Interviewer: The target is bacterial 2,4-dihydroxyhept-2-ene-1,7-dioic acid aldolase: MADLRGARPMQTEATVATQHGALYIKKLCRHFGHKVPVQRADNKARIEFPFGDCRIVVDDNHVHFTMTVAAPDDLSRAEQVVADHFVRMATHDQPQVVWNRSRS

The starting antibody Fv, numbered sequentially along each chain, is: VH: EVQLVESGGGLVQPDGSLRLSCAVSGYSITSGYGWNWIRQTPGKGLEWVASVYKDGSTEYNPSVKGRITISRDGSKNTFYLQMNSLRAEDTAVYYCAKGKQSSDSLILDVWGQGTLVTVSS VL: DIQLTQSPSSLSASVGDRVTITCRASKSVDNPYFANLNWYQQKPGRAPKLLIYAARYLQSGVPSRFSGSGSGTHFTLTISSLQPEDFATYYCQQGEDKPFTFGQGTKVEIK

The two are predicted to dock like this:
């Protein structure tokens, strides 16, 4: 668990405040599903990009993103792709996406 | 674990018909995003032939459209290539392959061993 | 149709050499998420095997001496230290625009 000391981050997370999370994730998954594998069930989704794996959990007031990338250099691209497309889908409340990177 | 095995190749007369099968094991064909046929000749190399996708839609290389039909049978975990009006240029090794991505992308992560189709001249 | 042209068509190299193969596409193979340019290895009498997908990602089980780079219309496959088992033909393939197409191949021979 502490084996990543000095290693570049391979994981990132965001928690986005919104009451429209279910709608936004439905739109996001439909959009990405043309190019990459997408699984949706209940309040969860998984998007399998070549650069990494994006897992999503939706509750009444939040959307939770967790991404693990193939290489540290992919992290910025992964964050940009997901956040830019999510914000574009988020037409009701213009939520902010703030990423928190993890070495674990 | 995921394995694809082609069958149905062989010698066929010009203008004849042949049906190739690809048996899939270790993975459900209805769960996959795309199932594909690729052929190879020494002169033309590798050529994408046809795909059938998770939603049942199909796509064909224009070079074979109208003579070739891809289909699948979830109950047998198998997909097929029906080839009609065969010509000498259809002589090739035919591979079946599993797609890693959806209908608008092609990345082929698991391949069968290939089956030879020879159209006699 | 997107034409893929590989360079060189063939090469000979010694064990331990760094080998670079290029693939040029007649049009961009990028989408907003990744470049859909893939690399396969094929040994005589065998099916192709995926090495690198989406320009630069290593397929599971493929040795780390293989790497890919590039975007748009220019791509490279690199073998950092050639091994005897790397004698094969290498193909690039674009999966972005239909009809999906392959390069003509690059034959790598071990001296």
């Amino acid at each position: 668990m502490a084996d990543l000391r000095g290693a570049r981050p391979m994981q990132t997370e965001a928690t986005v405040a919104t009451q429209h999370g279910a709608l936004y994730i439905k739109k996001l998954c439909r959009h990405f599903g043309h190019k990459v594998p997408v699984q949706r069930a209940d309040n969860k989704a998984r998007i399998e990009f070549p650069f990494g794996d994006c897992r999503i959990v939706v509750d009444d007031n939040h959307v939770h993103f967790t991404m693990t990338v193939a290489a540290p250099d992919d992290l910025s691209r992964a964050e940009q792709v997901v956040a830019d497309h999510f914000v574009r889908m988020a037409t009701h409340d213009q939520p902010q996406v703030v990423w928190n990177r993890s070495r674990s | 674990e995921v394995q694809l095995v082609e069958s149905g190749g062989g010698l066929v007369q010009p203008d004849g018909s042949l049906r190739l099968s690809c048996a899939v094991s270790g993975y459900s064909i209805t769960s996959g995003y795309g199932w594909n046929w690729i052929r190879q000749t020494p002169g033309k190399g590798l050529e994408w032939v046809a795909s059938v996708y998770k939603d049942g839609s199909t796509e064909y290389n224009p070079s074979v459209k109208g003579r070739i039909t891809i289909s699948r049978d979830g109950s047998k975990n198998t997909f097929y290539l029906q080839m009609n009006s065969l010509r000498a240029e259809d002589t090739a090794v035919y591979y079946c392959a599993k797609g890693k991505q959806s209908s608008d992308s092609l990345i082929l992560d698991v391949w069968g061993q290939g089956t030879l189709v020879t159209v006699s001249s | 149709d997107i034409q893929l042209t590989q360079s060189p068509s063939s090469l000979s190299a010694s064990v331990g050499d760094r080998v670079t193969i290029t693939c040029r596409a007649s049009k961009s193979v990028d989408n907003p998420y990744f470049a859909n340019l893939n690399w396969y290895q094929q040994k005589p009498g065998r099916a192709p095997k995926l090495l690198i997908y989406a320009a630069r990602y290593l397929q599971s089980g493929v040795p780390s001496r293989f790497s890919g780079s590039g975007s748009g219309t220019h791509f490279t496959l690199t073998i950092s230290s050639l091994q005897p088992e790397d004698f094969a033909t290498y193909y690039c393939q674009q999966g972005e625009d239909k009809p999906f197409t392959f390069g003509q191949g690059t034959k790598v021979e071990i001296k």

Designer: Every structure and binding outcome here is predicted, and none is measured.

Interviewer: Does mutating heavy-chain glutamine 101 to glutamate and serine 105 to proline cost us binding?

Designer: Yes, the predicted loss is large. In this CDR-H3 loop, Gln101 grazes the target near Glu48, and Ser105 hydrogen-bonds to the backbone of target Lys35. The variant has no reliable pose, so I can only suggest that the new acid repels Glu48, or that proline removes a bond and strains the loop.

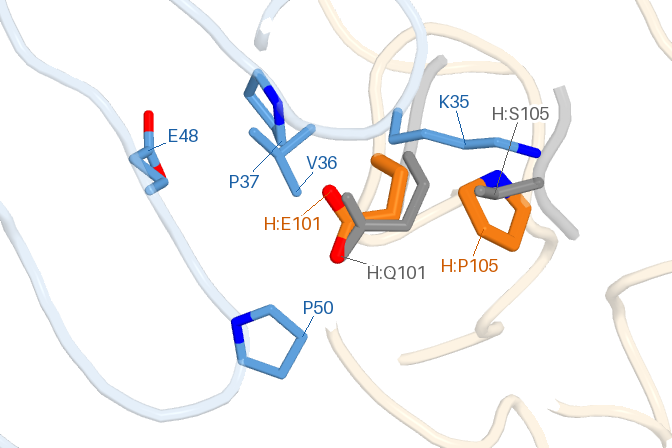
Heavy-chain glutamine 101 to glutamate and serine 105 to proline near target Lys35 and Glu48, with old side chains gray, new ones orange and target residues blue. Here and below, any dashes link polar atoms that lie close in one sampled model; only those that persist from model to model count as bonds in the text.

Interviewer: Could light-chain proline 32 to glutamate boost affinity?

Designer: Yes, it likely does. In CDR-L1, proline offers only a backbone hydrogen bond to target Arg77. Glutamate hydrogen-bonds to target His85 and forms a salt bridge with Arg88, so an acid seems to suit this basic patch. This variant becomes the incumbent, our best so far.

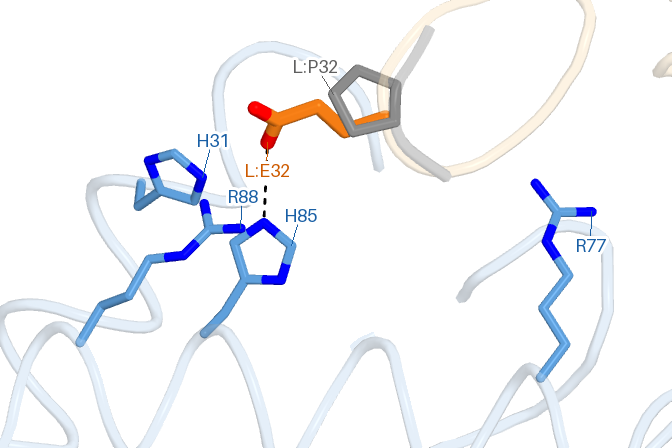
Light-chain proline 32 to glutamate, with target His31, Arg77, His85 and Arg88.

Interviewer: Tighter or looser after heavy-chain isoleucine 107 to arginine and light-chain tyrosine 33 to leucine?

Designer: Tighter, by prediction, and both carry forward. Tyr33 touches many target residues, including His31, Val81 and His85, while leucine keeps to Phe32 and Phe49, a natural hydrophobic match. Arg107 just brushes target Pro37, where isoleucine had no steady contact. Heavy-chain Lys100 gains a salt bridge to target Glu48, though the Arg88 bridge goes. Neither mutation can take sole credit.

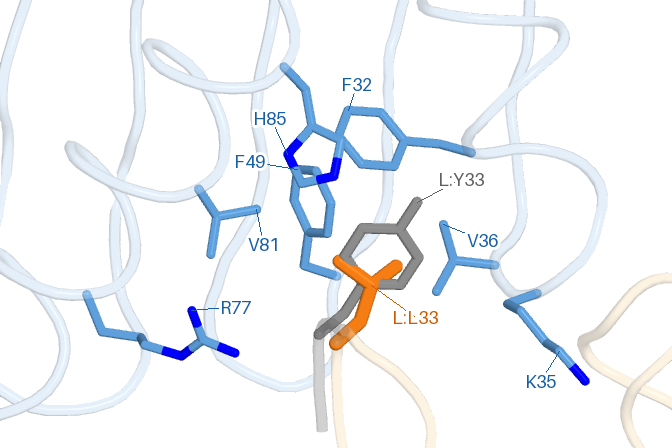
Light-chain tyrosine 33 to leucine, with target Phe32, Phe49, Val81 and His85.

Interviewer: Do we lose anything with heavy-chain arginine 107 to phenylalanine, plus light-chain tyrosine 53 to threonine, tyrosine 57 to glycine and glutamate 96 to aspartate?

Designer: Yes, much of the predicted binding, and the pose is uncertain. In the incumbent, both tyrosines rest on target Pro50, and Tyr57 also reaches Phe51, Ala70 and Asp74. Removing both rings plausibly uncovers that surface, but four mutations share the blame.

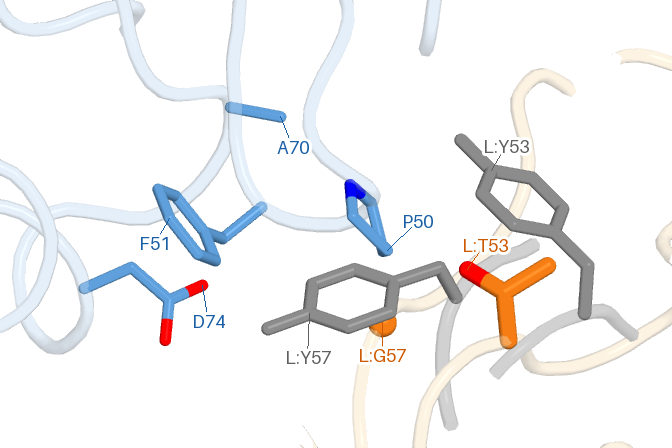
Light-chain tyrosine 57 to glycine and tyrosine 53 to threonine, with target Pro50, Phe51, Ala70 and Asp74.

Interviewer: Could heavy-chain aspartate 104 to serine, with light-chain glutamate 32 back to proline, improve binding?

Designer: No, it likely weakens it. Serine still holds target Lys35, but bonds to the backbone of His34 and stops packing against it. Proline gives up the hydrogen bonds glutamate now makes to target His31, His85 and Arg77. Either loss could matter.

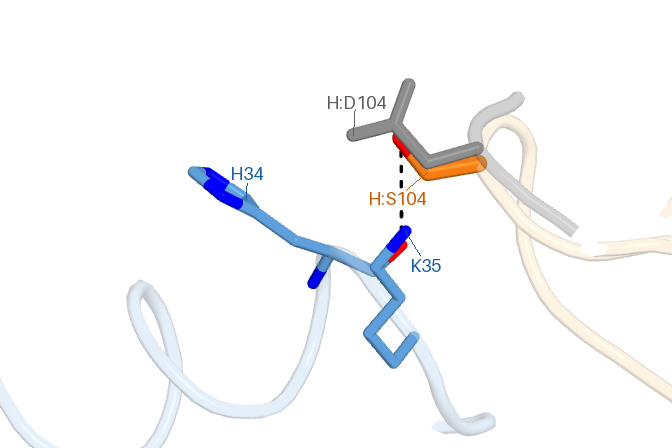
Heavy-chain aspartate 104 to serine, with target His34 and Lys35.

Interviewer: Tighter or looser with heavy-chain aspartate 104 to asparagine?

Designer: Neither, really, in the model. The similarly shaped amide keeps the hydrogen bonds to target His34 and Lys35, suggesting the negative charge is dispensable. The incumbent stays.

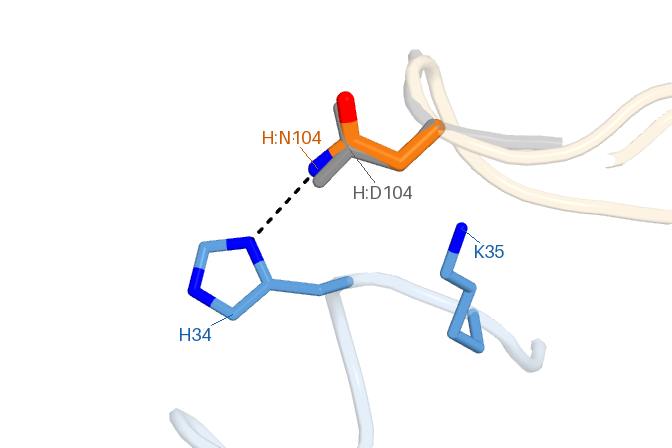
Heavy-chain aspartate 104 to asparagine, with target His34 and Lys35.

Interviewer: Is there a cost to light-chain tyrosine 53 to phenylalanine?

Designer: No, predicted binding holds. Either ring at this framework position lies against target Pro50, so the hydroxyl appears unnecessary. Light-chain Glu32 regains its bridge to target Arg88 without a net benefit, and we keep the incumbent.

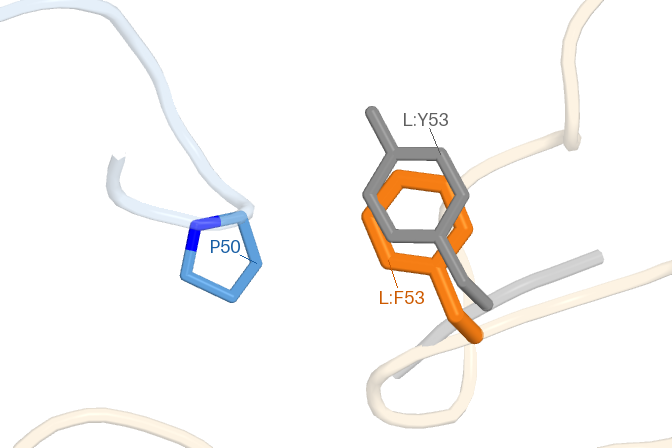
Light-chain tyrosine 53 to phenylalanine, with target Pro50.

Interviewer: Might affinity rise with heavy-chain tyrosine 33 to isoleucine, plus light-chain leucine 33 to tyrosine, phenylalanine 34 to glutamate and tyrosine 57 to arginine?

Designer: No, it likely falls steeply, and no convincing complex emerges. Heavy-chain Tyr33 had covered target Pro37 and bonded to Gln39. Light-chain Phe34 and Tyr57 had flanked target Pro50, a nonpolar ring that probably welcomes charges less.

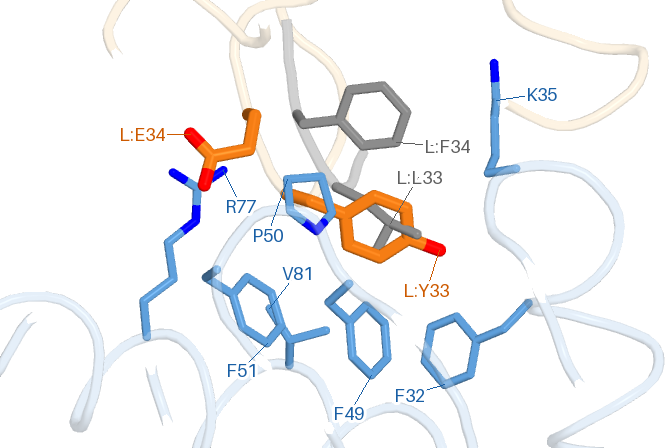
Light-chain leucine 33 to tyrosine and phenylalanine 34 to glutamate, with target Phe32, Lys35, Phe49 and Pro50.

Interviewer: Tighter or looser after heavy-chain aspartate 104 to serine and light-chain tyrosine 57 to histidine?

Designer: Looser, the prediction says. Serine stays against target His34 and Lys35. In CDR-L2, histidine keeps target Pro50 and Phe51 and bonds to the Pro50 backbone, but loses Ala70 and the Asp74 hydrogen bond. Its shorter reach may be the problem, though Ser104 isn't cleared.

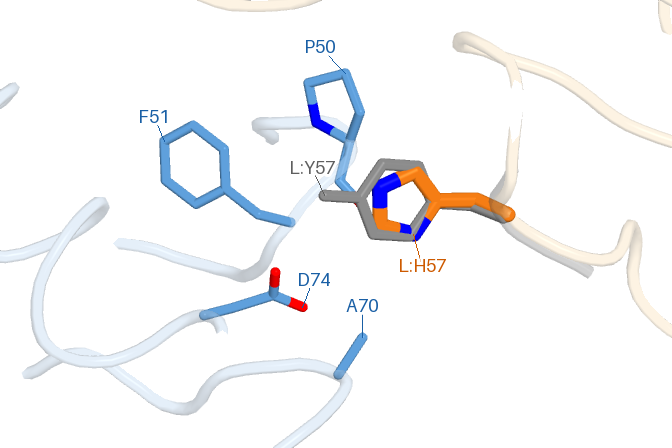
Light-chain tyrosine 57 to histidine, with target Pro50, Phe51, Ala70 and Asp74.

Interviewer: Do we pay for heavy-chain serine 102 to arginine and arginine 107 to phenylalanine, with light-chain tyrosine 53 to threonine and alanine 54 to valine?

Designer: Yes, heavily by prediction, with no dependable pose. Ser102 sits close against the backbone of target Gly33 and His34, where arginine may not fit. Light-chain Tyr53 and Ala54 both meet target Pro50, so that packing may suffer too.

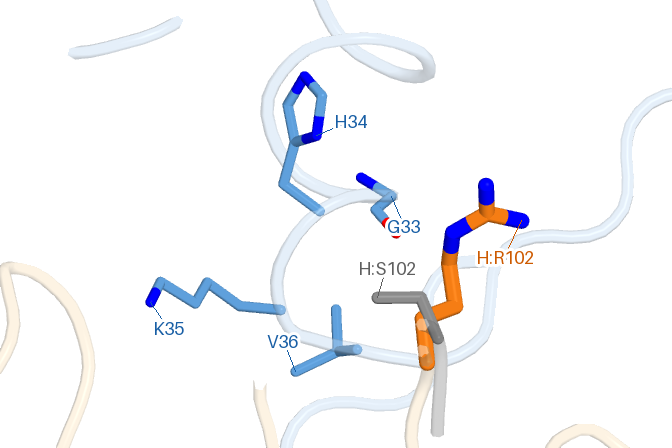
Heavy-chain serine 102 to arginine, with target Gly33, His34, Lys35 and Val36.

Interviewer: Could we gain from heavy-chain lysine 54 to serine, glutamate 59 to serine, serine 102 to threonine and aspartate 104 to asparagine?

Designer: Yes, binding likely improves, and all four enter the incumbent. Thr102 loses the bond to target Gly33, but keeps the one to the His34 backbone and adds packing on Lys35 and Val36. Its extra methyl is a plausible contributor, though not isolated. Asn104 keeps aspartate's contacts and was neutral alone. Positions 54 and 59, in CDR-H2, make no steady contact before or after. Heavy-chain Tyr33 also shifts from target Gln39 to Glu48.

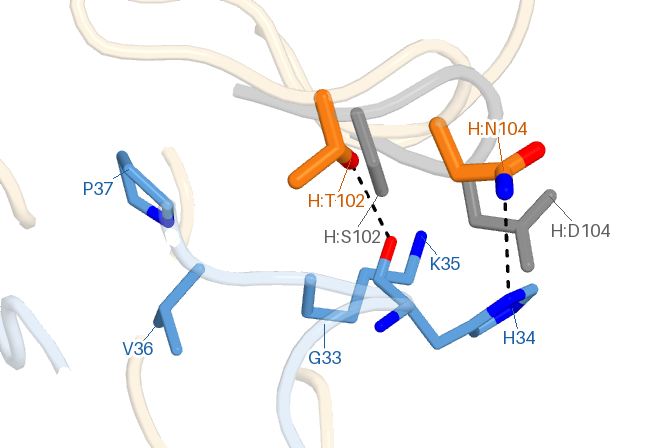
Heavy-chain serine 102 to threonine and aspartate 104 to asparagine, with target His34, Lys35 and Val36.

Interviewer: Tighter or looser with heavy-chain serine 54 to tyrosine and threonine 102 to serine, plus light-chain arginine 56 to serine and tyrosine 57 to arginine?

Designer: Predicted looser. Tyr54 only skims target Val38, and Ser102 lets go of His34 and Val36 packing. Arg57 takes over the salt bridge to target Asp74 from Arg56, but loses Ala70 and lies near the like-charged Arg77. That relocated charge seems poor compensation.

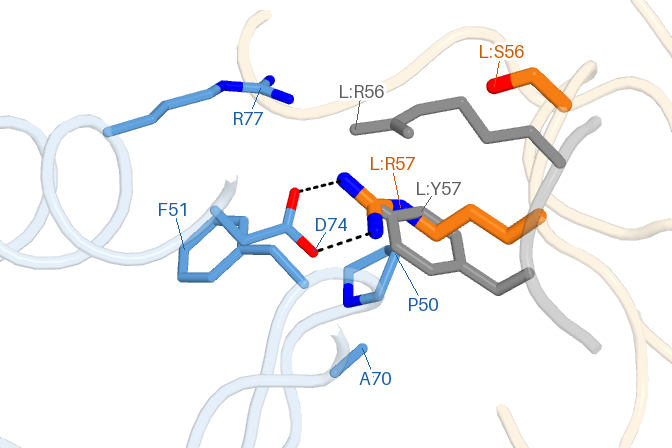
Light-chain tyrosine 57 to arginine and arginine 56 to serine, with target Pro50, Ala70, Asp74 and Arg77.

Interviewer: Does binding suffer from heavy-chain threonine 30 to serine and serine 31 to aspartate, with light-chain leucine 33 to glycine and tyrosine 57 to asparagine?

Designer: Yes, badly in the model, which cannot place the antibody confidently. The two heavy-chain positions had little target contact. I suspect the light-chain pair more, since glycine cannot cover target Phe32 and Phe49, and asparagine is small for the span from Pro50 to Asp74.

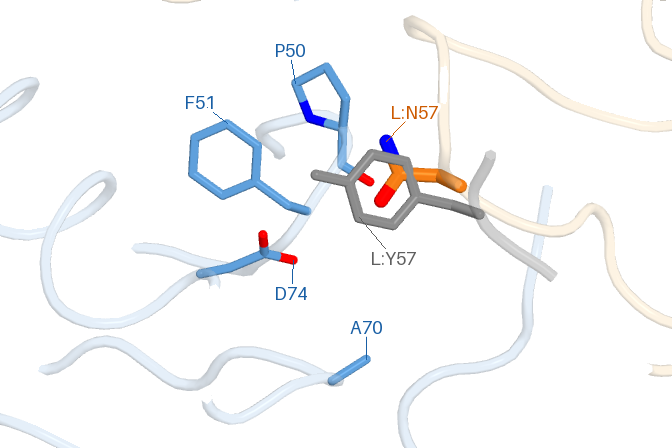
Light-chain tyrosine 57 to asparagine, with target Pro50, Phe51, Ala70 and Asp74.

Interviewer: Could heavy-chain threonine 30 to serine and light-chain asparagine 31 to aspartate strengthen binding?

Designer: No, it likely drops sharply. Position 30 stays off the target. Asn31 packs against target Lys35, whereas aspartate hardly meets it despite the opposite charge. Light-chain Leu33 also loses target Phe49. CDR-L1 may shift, but the contacts don't fully explain so large a drop.

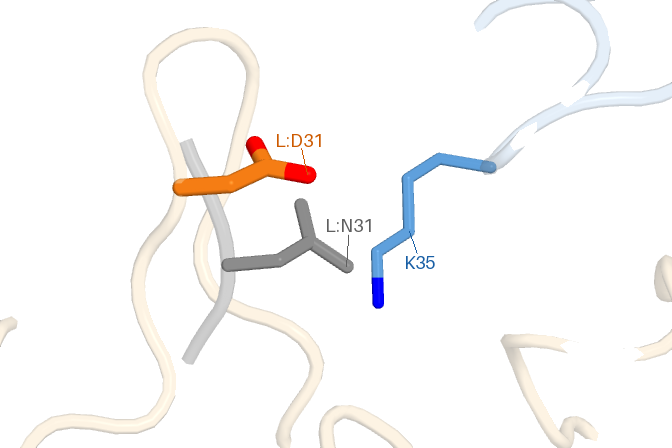
Light-chain asparagine 31 to aspartate, with target Lys35.

Interviewer: Tighter or looser after heavy-chain threonine 102 to aspartate and light-chain tyrosine 53 to serine?

Designer: Far looser, as computed. Asp102 loses threonine's hold on target His34, Lys35 and Val36, and Ser53 leaves Pro50. The salt bridge from heavy-chain Lys100 to target Glu48 goes too. Aspartate may be a poor partner for backbone carbonyls, and serine is probably too small to replace a ring.

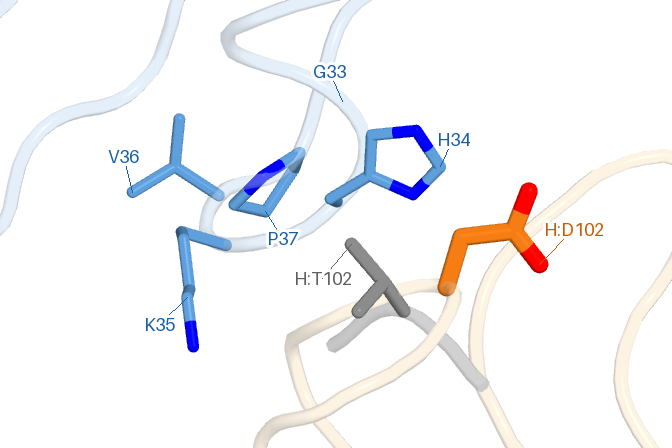
Heavy-chain threonine 102 to aspartate, with target His34, Lys35 and Val36.

Interviewer: Does heavy-chain serine 31 to lysine cost anything?

Designer: No, predicted binding is about level. Serine only brushes target Gln39 and lysine finds no steady partner, so this CDR-H1 position looks peripheral. The incumbent stays.

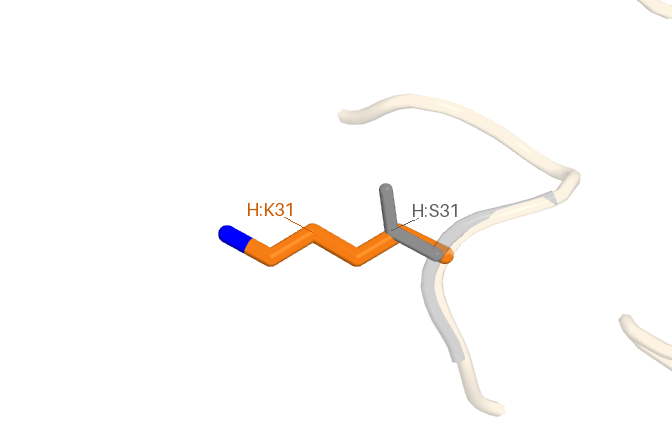
Heavy-chain serine 31 to lysine, with no target residue close enough to draw.

Interviewer: Could light-chain tyrosine 57 to leucine and glutamate 96 to aspartate raise affinity?

Designer: No, it likely falls a long way. Asp96, in CDR-L3, keeps both the salt bridge and the backbone bond to target Lys35. Leucine retains target Pro50 and Phe51 but loses Ala70 and Asp74. That hints that hydrophobicity alone is insufficient at 57, although the shorter acid could contribute.

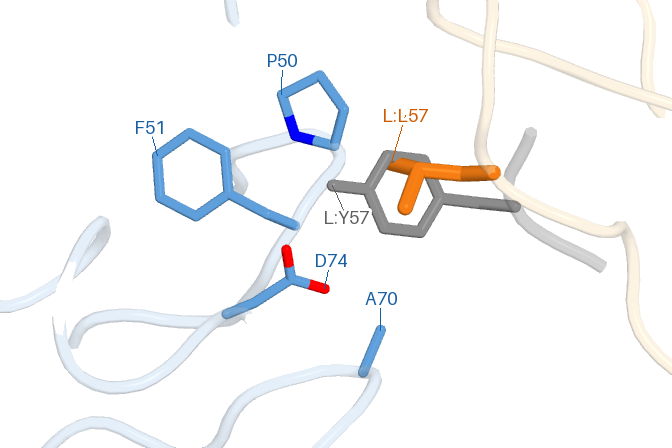
Light-chain tyrosine 57 to leucine, with target Pro50, Phe51, Ala70 and Asp74.

Interviewer: Tighter or looser with heavy-chain tyrosine 33 to isoleucine, asparagine 104 to leucine and arginine 107 to histidine, plus light-chain phenylalanine 34 to lysine?

Designer: Much looser by prediction, with no trustworthy pose. Isoleucine and leucine side chains cannot make the hydrogen bonds that Tyr33 and Asn104 make to target Glu48 and His34. Lysine puts a charge where Phe34 covered target Val36 and Pro50. Any of these might be responsible.

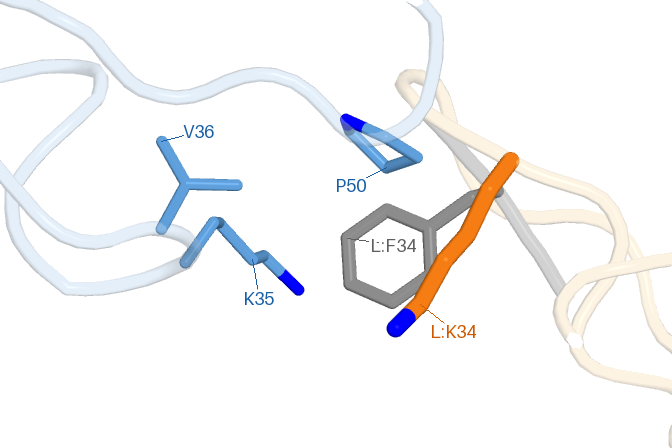
Light-chain phenylalanine 34 to lysine, with target Lys35, Val36 and Pro50.

Interviewer: Which variant is best overall?

Designer: The one combining light-chain Glu32 and Leu33 with heavy-chain Ser54, Ser59, Thr102, Asn104 and Arg107. It is predicted to bind far better than the start, with a confidently modelled interface: VH: EVQLVESGGGLVQPDGSLRLSCAVSGYSITSGYGWNWIRQTPGKGLEWVASVYSDGSTSYNPSVKGRITISRDGSKNTFYLQMNSLRAEDTAVYYCAKGKQTSNSLRLDVWGQGTLVTVSS VL: DIQLTQSPSSLSASVGDRVTITCRASKSVDNELFANLNWYQQKPGRAPKLLIYAARYLQSGVPSRFSGSGSGTHFTLTISSLQPEDFATYYCQQGEDKPFTFGQGTKVEIK

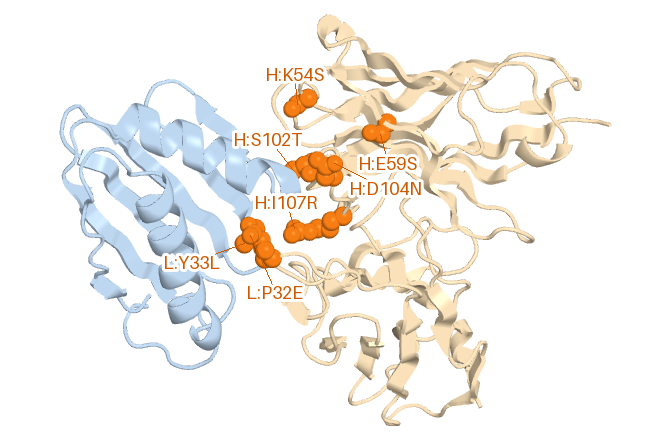
The whole final complex, with the target pale blue, the binder pale orange and side chains that differ from the start as orange spheres.

Interviewer: What does this target want from a binder?

Designer: Along target His34 to Val36, the predictions favor compact polar side chains: heavy-chain Thr102, Ser105, and asparagine or aspartate at 104, with light-chain Asn31 and Glu96 meeting Lys35. Around target Pro50 they favor light-chain rings: Phe34, tyrosine or phenylalanine at 53, and especially Tyr57, which also reaches Asp74 alongside Arg56.

They also favor light-chain Leu33 against target Phe32 and Phe49, light-chain Glu32 near His31, and heavy-chain Tyr33 and Lys100 at Glu48. They disfavor shrinking or charging the rings around Pro50, a charge at heavy-chain 102, proline at heavy-chain 105 and aspartate at light-chain 31, though each of those warnings comes from mutations made in combination.